Minibinder design against an archaeal winged helix-turn-helix regulator

A tryptophan, set in a loop among lysine and arginine side chains, marks the binding site on this target, a winged helix-turn-helix transcriptional regulator from a Nanoarchaeota archaeon. All structures and outcomes described here are computed predictions, and none comes from an experiment.

Target sequence: MESEELIGYIYSSSLRRDVIKFLEKNTRARPIEIAKSIGKYQSHISNVLIAFEKEGLVKCITPQKRTWRVYTLTEVGKNVSKRL

Starting binder, 94 residues: QNLTPEEQLYVAFDVGNEEDGEELVKVLSQYPEEEVEELLDEVEKDLEEVAEELKEEGKENFSEEKFRKLLKEFRKNPKALYKVMKALFEALAQ

Computed backbone of the complex, before any changes:
Amino acid sequence: MESEELIGYIYSSSLRRDVIKFLEKNTRARPIEIAKSIGKYQSHISNVLIAFEKEGLVKCITPQKRTWRVYTLTEVGKNVSKRL
Amino acid sequence: QNLTPEEQLYVAFDVGNEEDGEELVKVLSQYPEEEVEELLDEVEKDLEEVAEELKEEGKENFSEEKFRKLLKEFRKNPKALYKVMKALFEALAQ
């Protein structure tokens, strides 16, 4: 997905915006930390993070773990977040 | 969206409440018992690593006795994973 499309993709959903904003302010985050901060189900946050990872916006820095996984913005994700 | 089976497992194990735990049980029901045991072993190892980190950090809200009881409950009833996650998060947020 092109960066303009990624911006639209994120901007169209308050949940996606909130997750990106959290990661912008908190360099590394686990789904449970984001969920508690935003007031959403952890599984919903996990779905957003996996979708973001598929688009190259975030990456899991603990790929060997089944749970308690840690995510961070990629360079693409950082660039897109600045333009929101 | 159409998650791959592996992606579905990652989401299913991100359990923050009882509803997430019920969904985990539904997802695991699609797998042979041997594969489920392997997945639970992996999750248990991950949780033990978190608990060890919390102990090394001296977190006052962390109770190893409570953690072990909840972990045992999780092994017998995977939907109880949210209780372990909650206990670890409460200690982490200290």

The site spans the target's K65–R69 loop and the helical stretches P31–K36 and Q42–K54. Each candidate is built on the current lead, initially the starting binder, and compared with it. Replacements are always in the binder.

1. D20N+E42N alters two acids: D20 in helix 2 hydrogen-bonds to target S43, and E42 in helix 3 forms a salt bridge with target R66. The predicted effect is strongly negative. No reliable binding arrangement emerges, so new contacts cannot be described. Losing negative charge against a basic site is a plausible cause, though the two replacements cannot be separated.

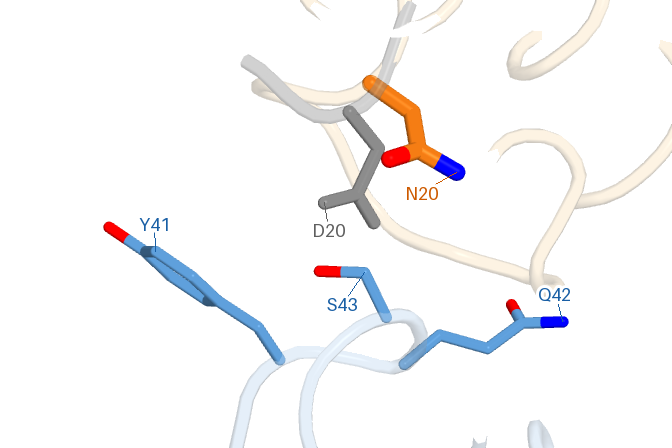
D20N near target Y41, Q42 and S43, with the candidate overlaid on the earlier pose, the old side chain gray, the new one orange and target residues blue. Only one of the repeated predictions is pictured each time, with dashes for its possible hydrogen bonds; the text counts only contacts that most of the models share.

2. L9I changes a helix 1 leucine that only grazes target R66. It is predicted to destabilize the complex. I9 remains marginal, while binder E7 and F13 stop packing against target K54 and R66, respectively. Isoleucine branches close to the backbone and may disturb the helix.

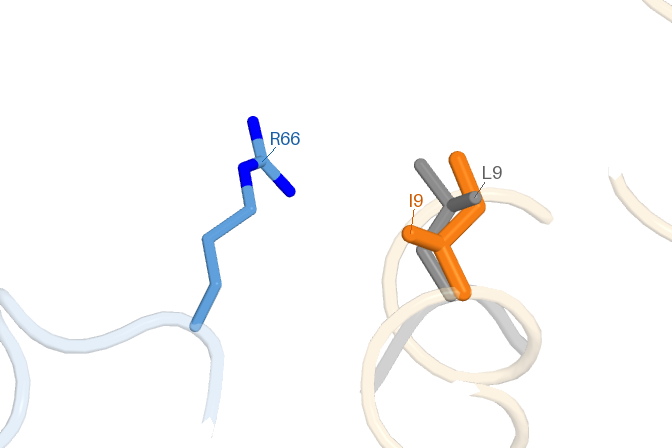
L9I beside target R66.

3. L3V+Y10F combines a loop position that brushes target N47 and I50 with a helix 1 tyrosine lying against target R66 and R69. The predicted effect is negative. V3 now brushes K54, and F10 still meets both arginines. These contacts do not explain the decline.

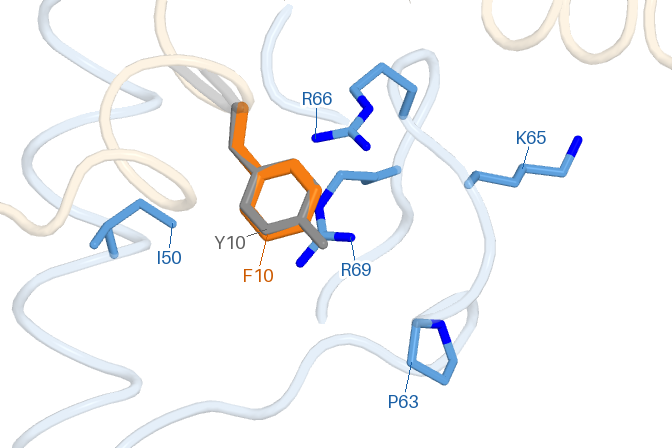
Y10F with target I50, P63, K65, R66 and R69.

4. V15P+M85Q replaces a loop valine at the fringe of target Q42 and a helix 5 methionine resting on target W68. The pair is predicted to stabilize the complex and joins the current lead. P15 stays peripheral, whereas Q85 keeps the packing and adds hydrogen bonds to T67 and W68. Binder L92 also reaches W68. The amide may satisfy polar groups that methionine cannot, and proline may stiffen the loop, but neither is tested alone.

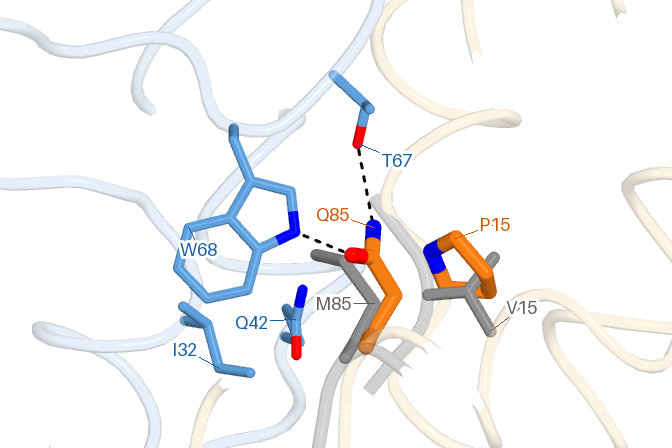
M85Q and V15P with target I32, Q42, T67 and W68.

5. E6D+D46Q involves E6 in helix 1, salt-bridged to target R66, and D46 in helix 3, which packs against target K65 and hydrogen-bonds to the backbone of R66 and T67. This candidate is predicted to destabilize the complex. Both new residues keep those contacts, but binder E49 loses its salt bridge to K65. That loss, or an altered fit at either position, may be responsible.

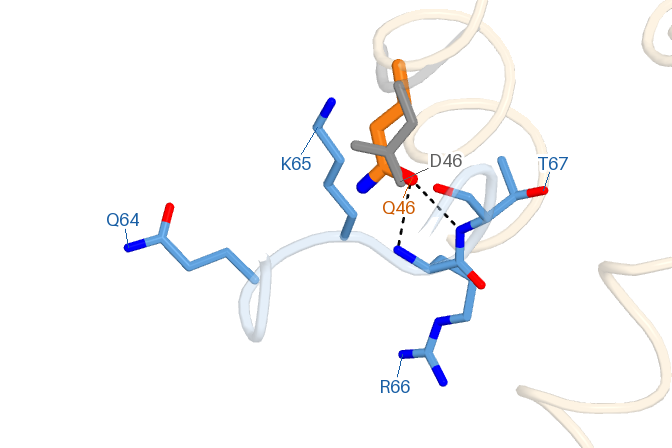
D46Q beside target Q64, K65, R66 and T67.

6. F89Y adds a hydroxyl to the helix 5 ring that lies on target I32, E33 and K36. The predicted effect is positive, and Y89 is carried into the current lead. The ring keeps the same partners. Elsewhere, binder N17 settles against target Y41, and binder D14 trades a backbone hydrogen bond to target Q42 for one to S43. Tyrosine plausibly suits a patch that is partly hydrophobic and partly charged, although it makes no new hydrogen bond itself.

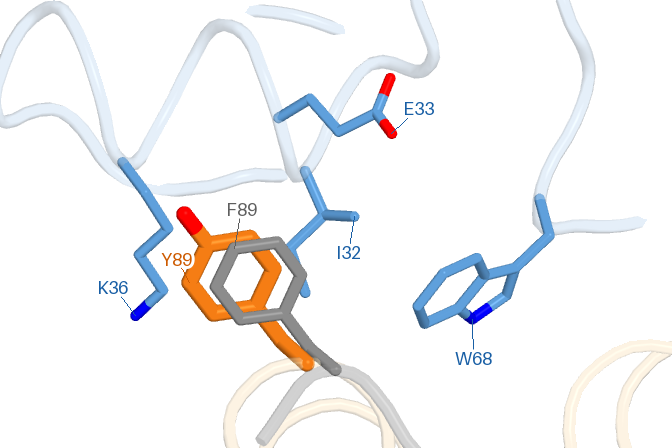
F89Y with target I32, E33, K36 and W68.

7. L47F+E53L changes two helix 3 residues: L47 lightly contacts target T67 and W68, and E53 forms a salt bridge with target R30. The pair is predicted to destabilize the complex sharply. F47 packs more fully against T67 and W68, but L53 has no lasting partner, and binder Q85 loses its hydrogen bond to W68. The missing salt bridge and crowding by the ring could both contribute.

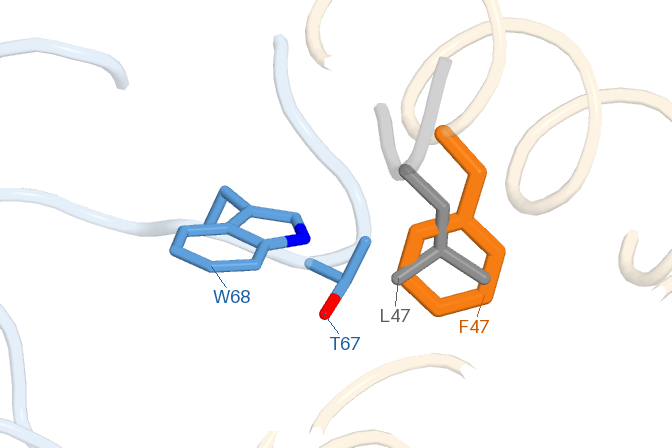
L47F against target T67 and W68.

8. N17L+L92M replaces the loop asparagine on target Y41 and a helix 5 leucine on target W68. A large negative effect is predicted. M92 stays on W68, while L17 moves to target I32 and K36, and binder D14 loses its backbone bond to S43. Leucine may draw the loop out of position, though the methionine's share is unknown.

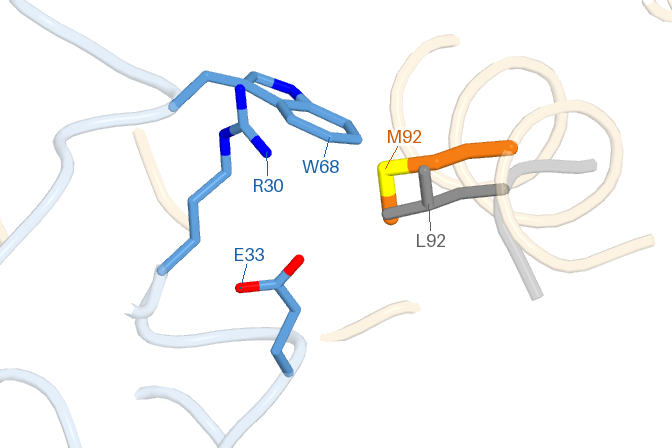
L92M with target R30, E33 and W68.

9. E53P puts proline in place of the glutamate paired with target R30. It is predicted to destabilize the complex. P53 makes no persistent contact, and binder D14 loses hydrogen bonds to target S43 and T67. The lost charge pair is a likely cause, and proline may also strain helix 3.

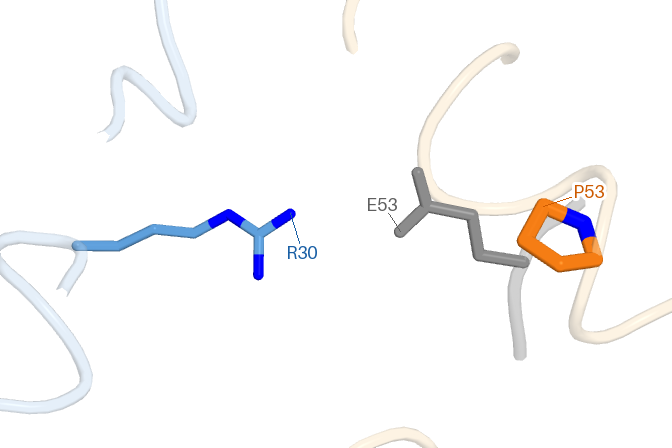
E53P near target R30.

10. V43L+E53Q enlarges a helix 3 valine packed against target R66 and neutralizes the partner of target R30. The predicted effect is strongly negative. L43 reaches T67 as well as R66, but binder Y10 loses its packing on R66, and Q53 holds no contact. Every candidate lacking E53 loses the salt bridge and fares worse, which suggests that its charge matters.

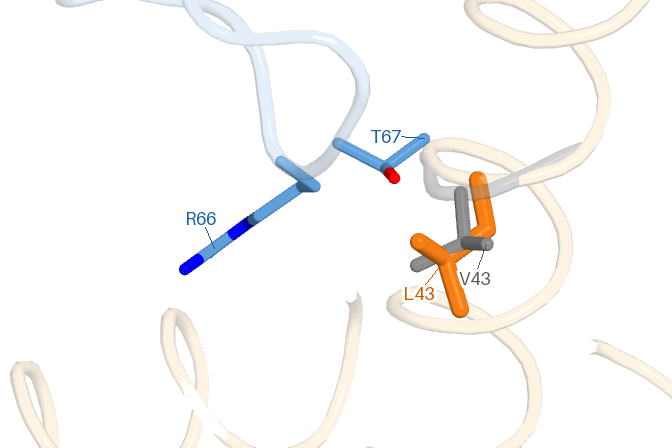
V43L against target R66 and T67.

11. N17D+V50I alters the loop residue on target Y41 and a helix 3 valine on target W68. Together they are predicted to destabilize the complex. I50 of the binder stays on W68, D17 nearly leaves Y41, and binder D14 loses its bonds to target S43 and T67. As with leucine at position 17, leaving Y41 may unsettle the loop, but the added bulk at position 50 could also matter.

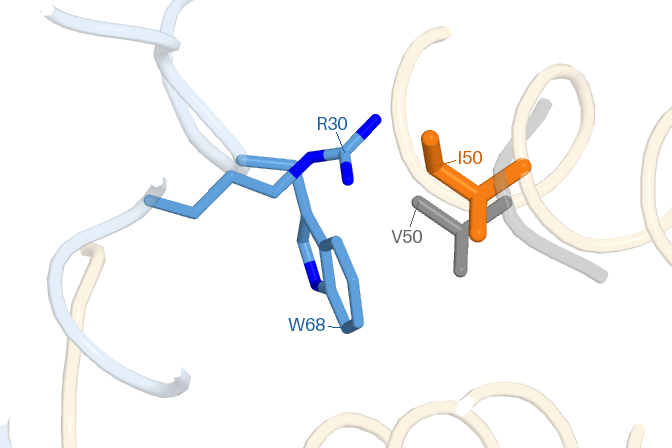
V50I with target R30 and W68.

12. D14Y+V50L changes the valine on target W68 and the loop aspartate that hydrogen-bonds to target Q42, S43, S46 and T67. The predicted effect is markedly negative. Y14 packs broadly and bonds to the backbone of W68 and R69, but of the old hydrogen bonds keeps only the backbone link to S43. L50 remains on W68, while binder E6 loses its salt bridge to R66. A bulky ring probably substitutes poorly for a compact polar network, though L50 may share the cost.

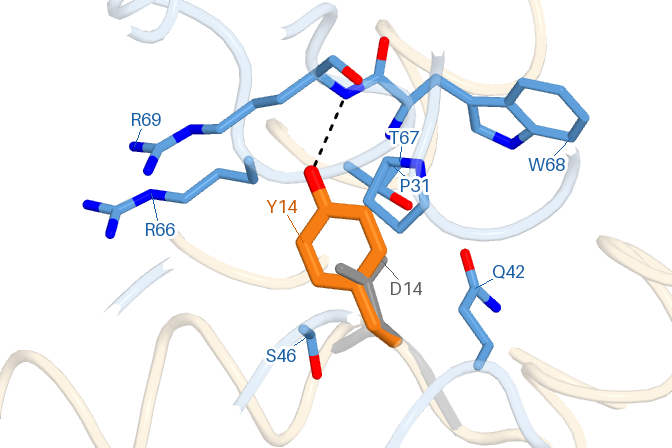
D14Y among target P31, Q42, S46, R66, T67, W68 and R69.

13. V11L lengthens a helix 1 side chain that rests on target N47. It is predicted to destabilize the complex substantially. L11 spreads onto target S43 and S46, while binder D14 loses its packing on S46 and its bonds to S43 and T67. Leucine appears to intrude on space the aspartate needs.

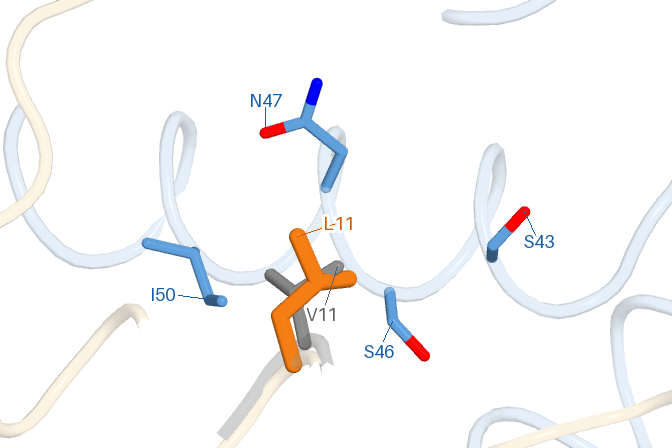
V11L with target S43, S46, N47 and I50.

14. F13Y modifies a helix 1 residue that makes a backbone hydrogen bond to target T67. The predicted effect is large and negative. Y13 keeps that bond and packs against R66 and T67, but binder D14 loses bonds to Q42 and S43, and binder E53 parts from R30. Accommodating the hydroxyl may shift the binder across the site.

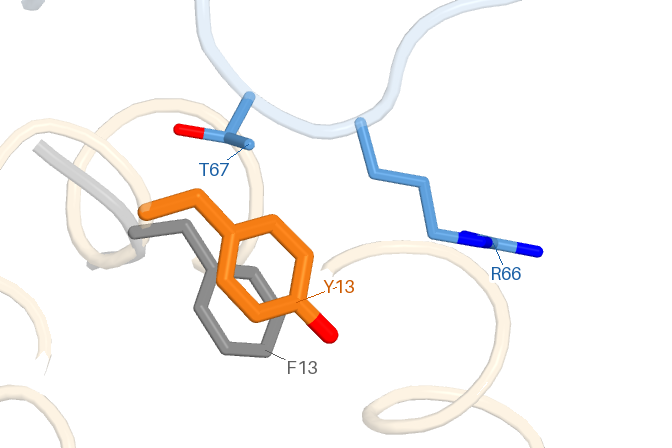
F13Y beside target R66 and T67.

15. Y89K swaps the ring on target I32, E33 and K36 for a flexible, positive side chain. This is predicted to destabilize the complex severely. K89 finds no steady partner, even with E33 in the patch, and binder D20 loses its bond to S43. Both phenylalanine and tyrosine cover this surface, so an aromatic ring seems important.

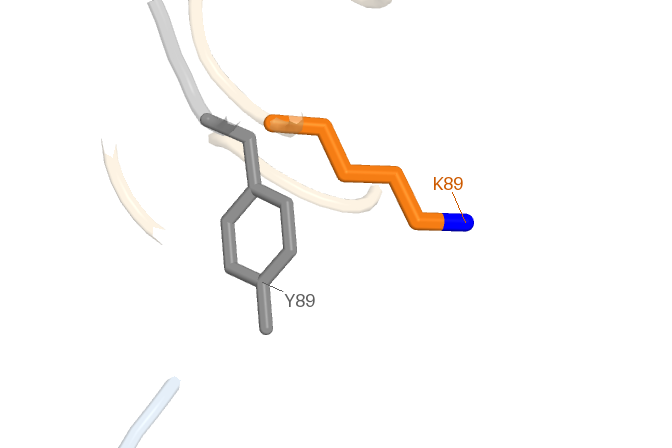
Y89K, with the earlier binder overlaid on the new pose and no target residue near enough to draw.

16. D46E extends the aspartate that packs against target K65 and bonds to the backbone of R66 and T67. The predicted effect is strongly negative. E46 keeps these contacts and adds packing on R66, but binder D14 loses bonds to S43 and T67, and binder N17 leaves Y41. Glutamine, tried earlier, is similarly long, suggesting that aspartate's short reach sets a favorable spacing.

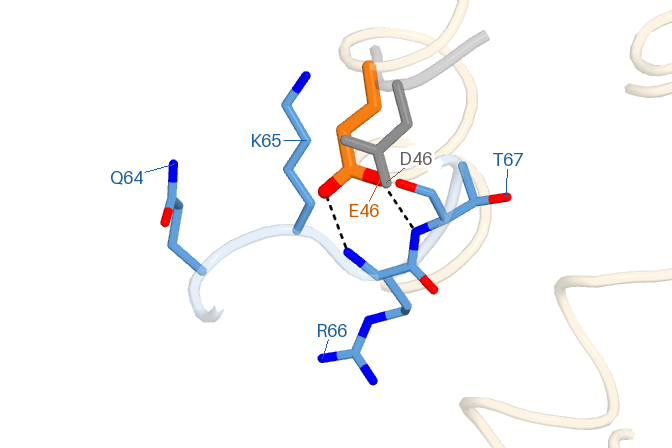
D46E beside target Q64, K65, R66 and T67.

The best design overall is candidate 6, carrying V15P+M85Q+F89Y. It is predicted to form a much more stable complex than the starting binder, with a confidently modelled interface.

Final sequence: QNLTPEEQLYVAFDPGNEEDGEELVKVLSQYPEEEVEELLDEVEKDLEEVAEELKEEGKENFSEEKFRKLLKEFRKNPKALYKVQKALYEALAQ

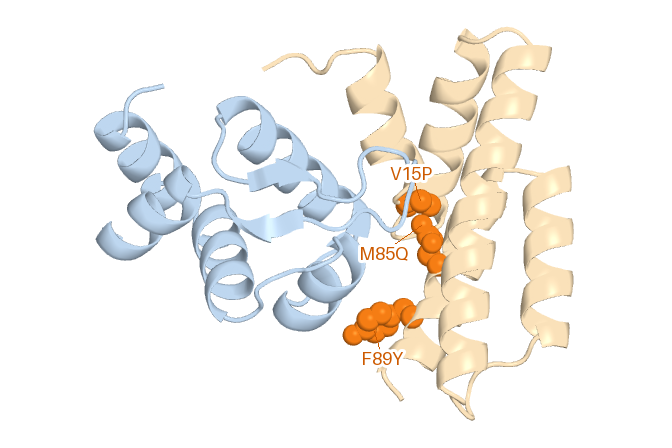
The final complex, with the target pale blue, the binder pale orange and side chains that differ from the start shown as orange spheres.

The predictions favor a binder that meets this target's basic residues with acids: E6 and E42 at R66, E7 at K54, E49 at K65 and E53 at R30. They favor short aspartates at the polar centers, with D14 bonding to target Q42, S43, S46 and T67, and D46 to the backbone of the K65–R69 loop. Binder D20 adds a bond to S43, and N17 rests on Y41.

Target W68 is best surrounded, among the designs tried, by aliphatic V50, L88 and L92 together with polar Q85, which is only tested alongside P15. The target's I32, E33 and K36 patch favors an aromatic at binder position 89, preferably tyrosine, while binder Y10 covers R66 and R69.

The predictions argue against removing the interface acids, placing lysine at position 89, or enlarging V11, F13 or D46. Larger residues at positions 14, 43, 47 and 50 also fare poorly, though only in combinations. Extra packing often comes at the expense of hydrogen bonds or salt bridges elsewhere, especially around D14, so the predictions favor side chains that fit without displacing their neighbors.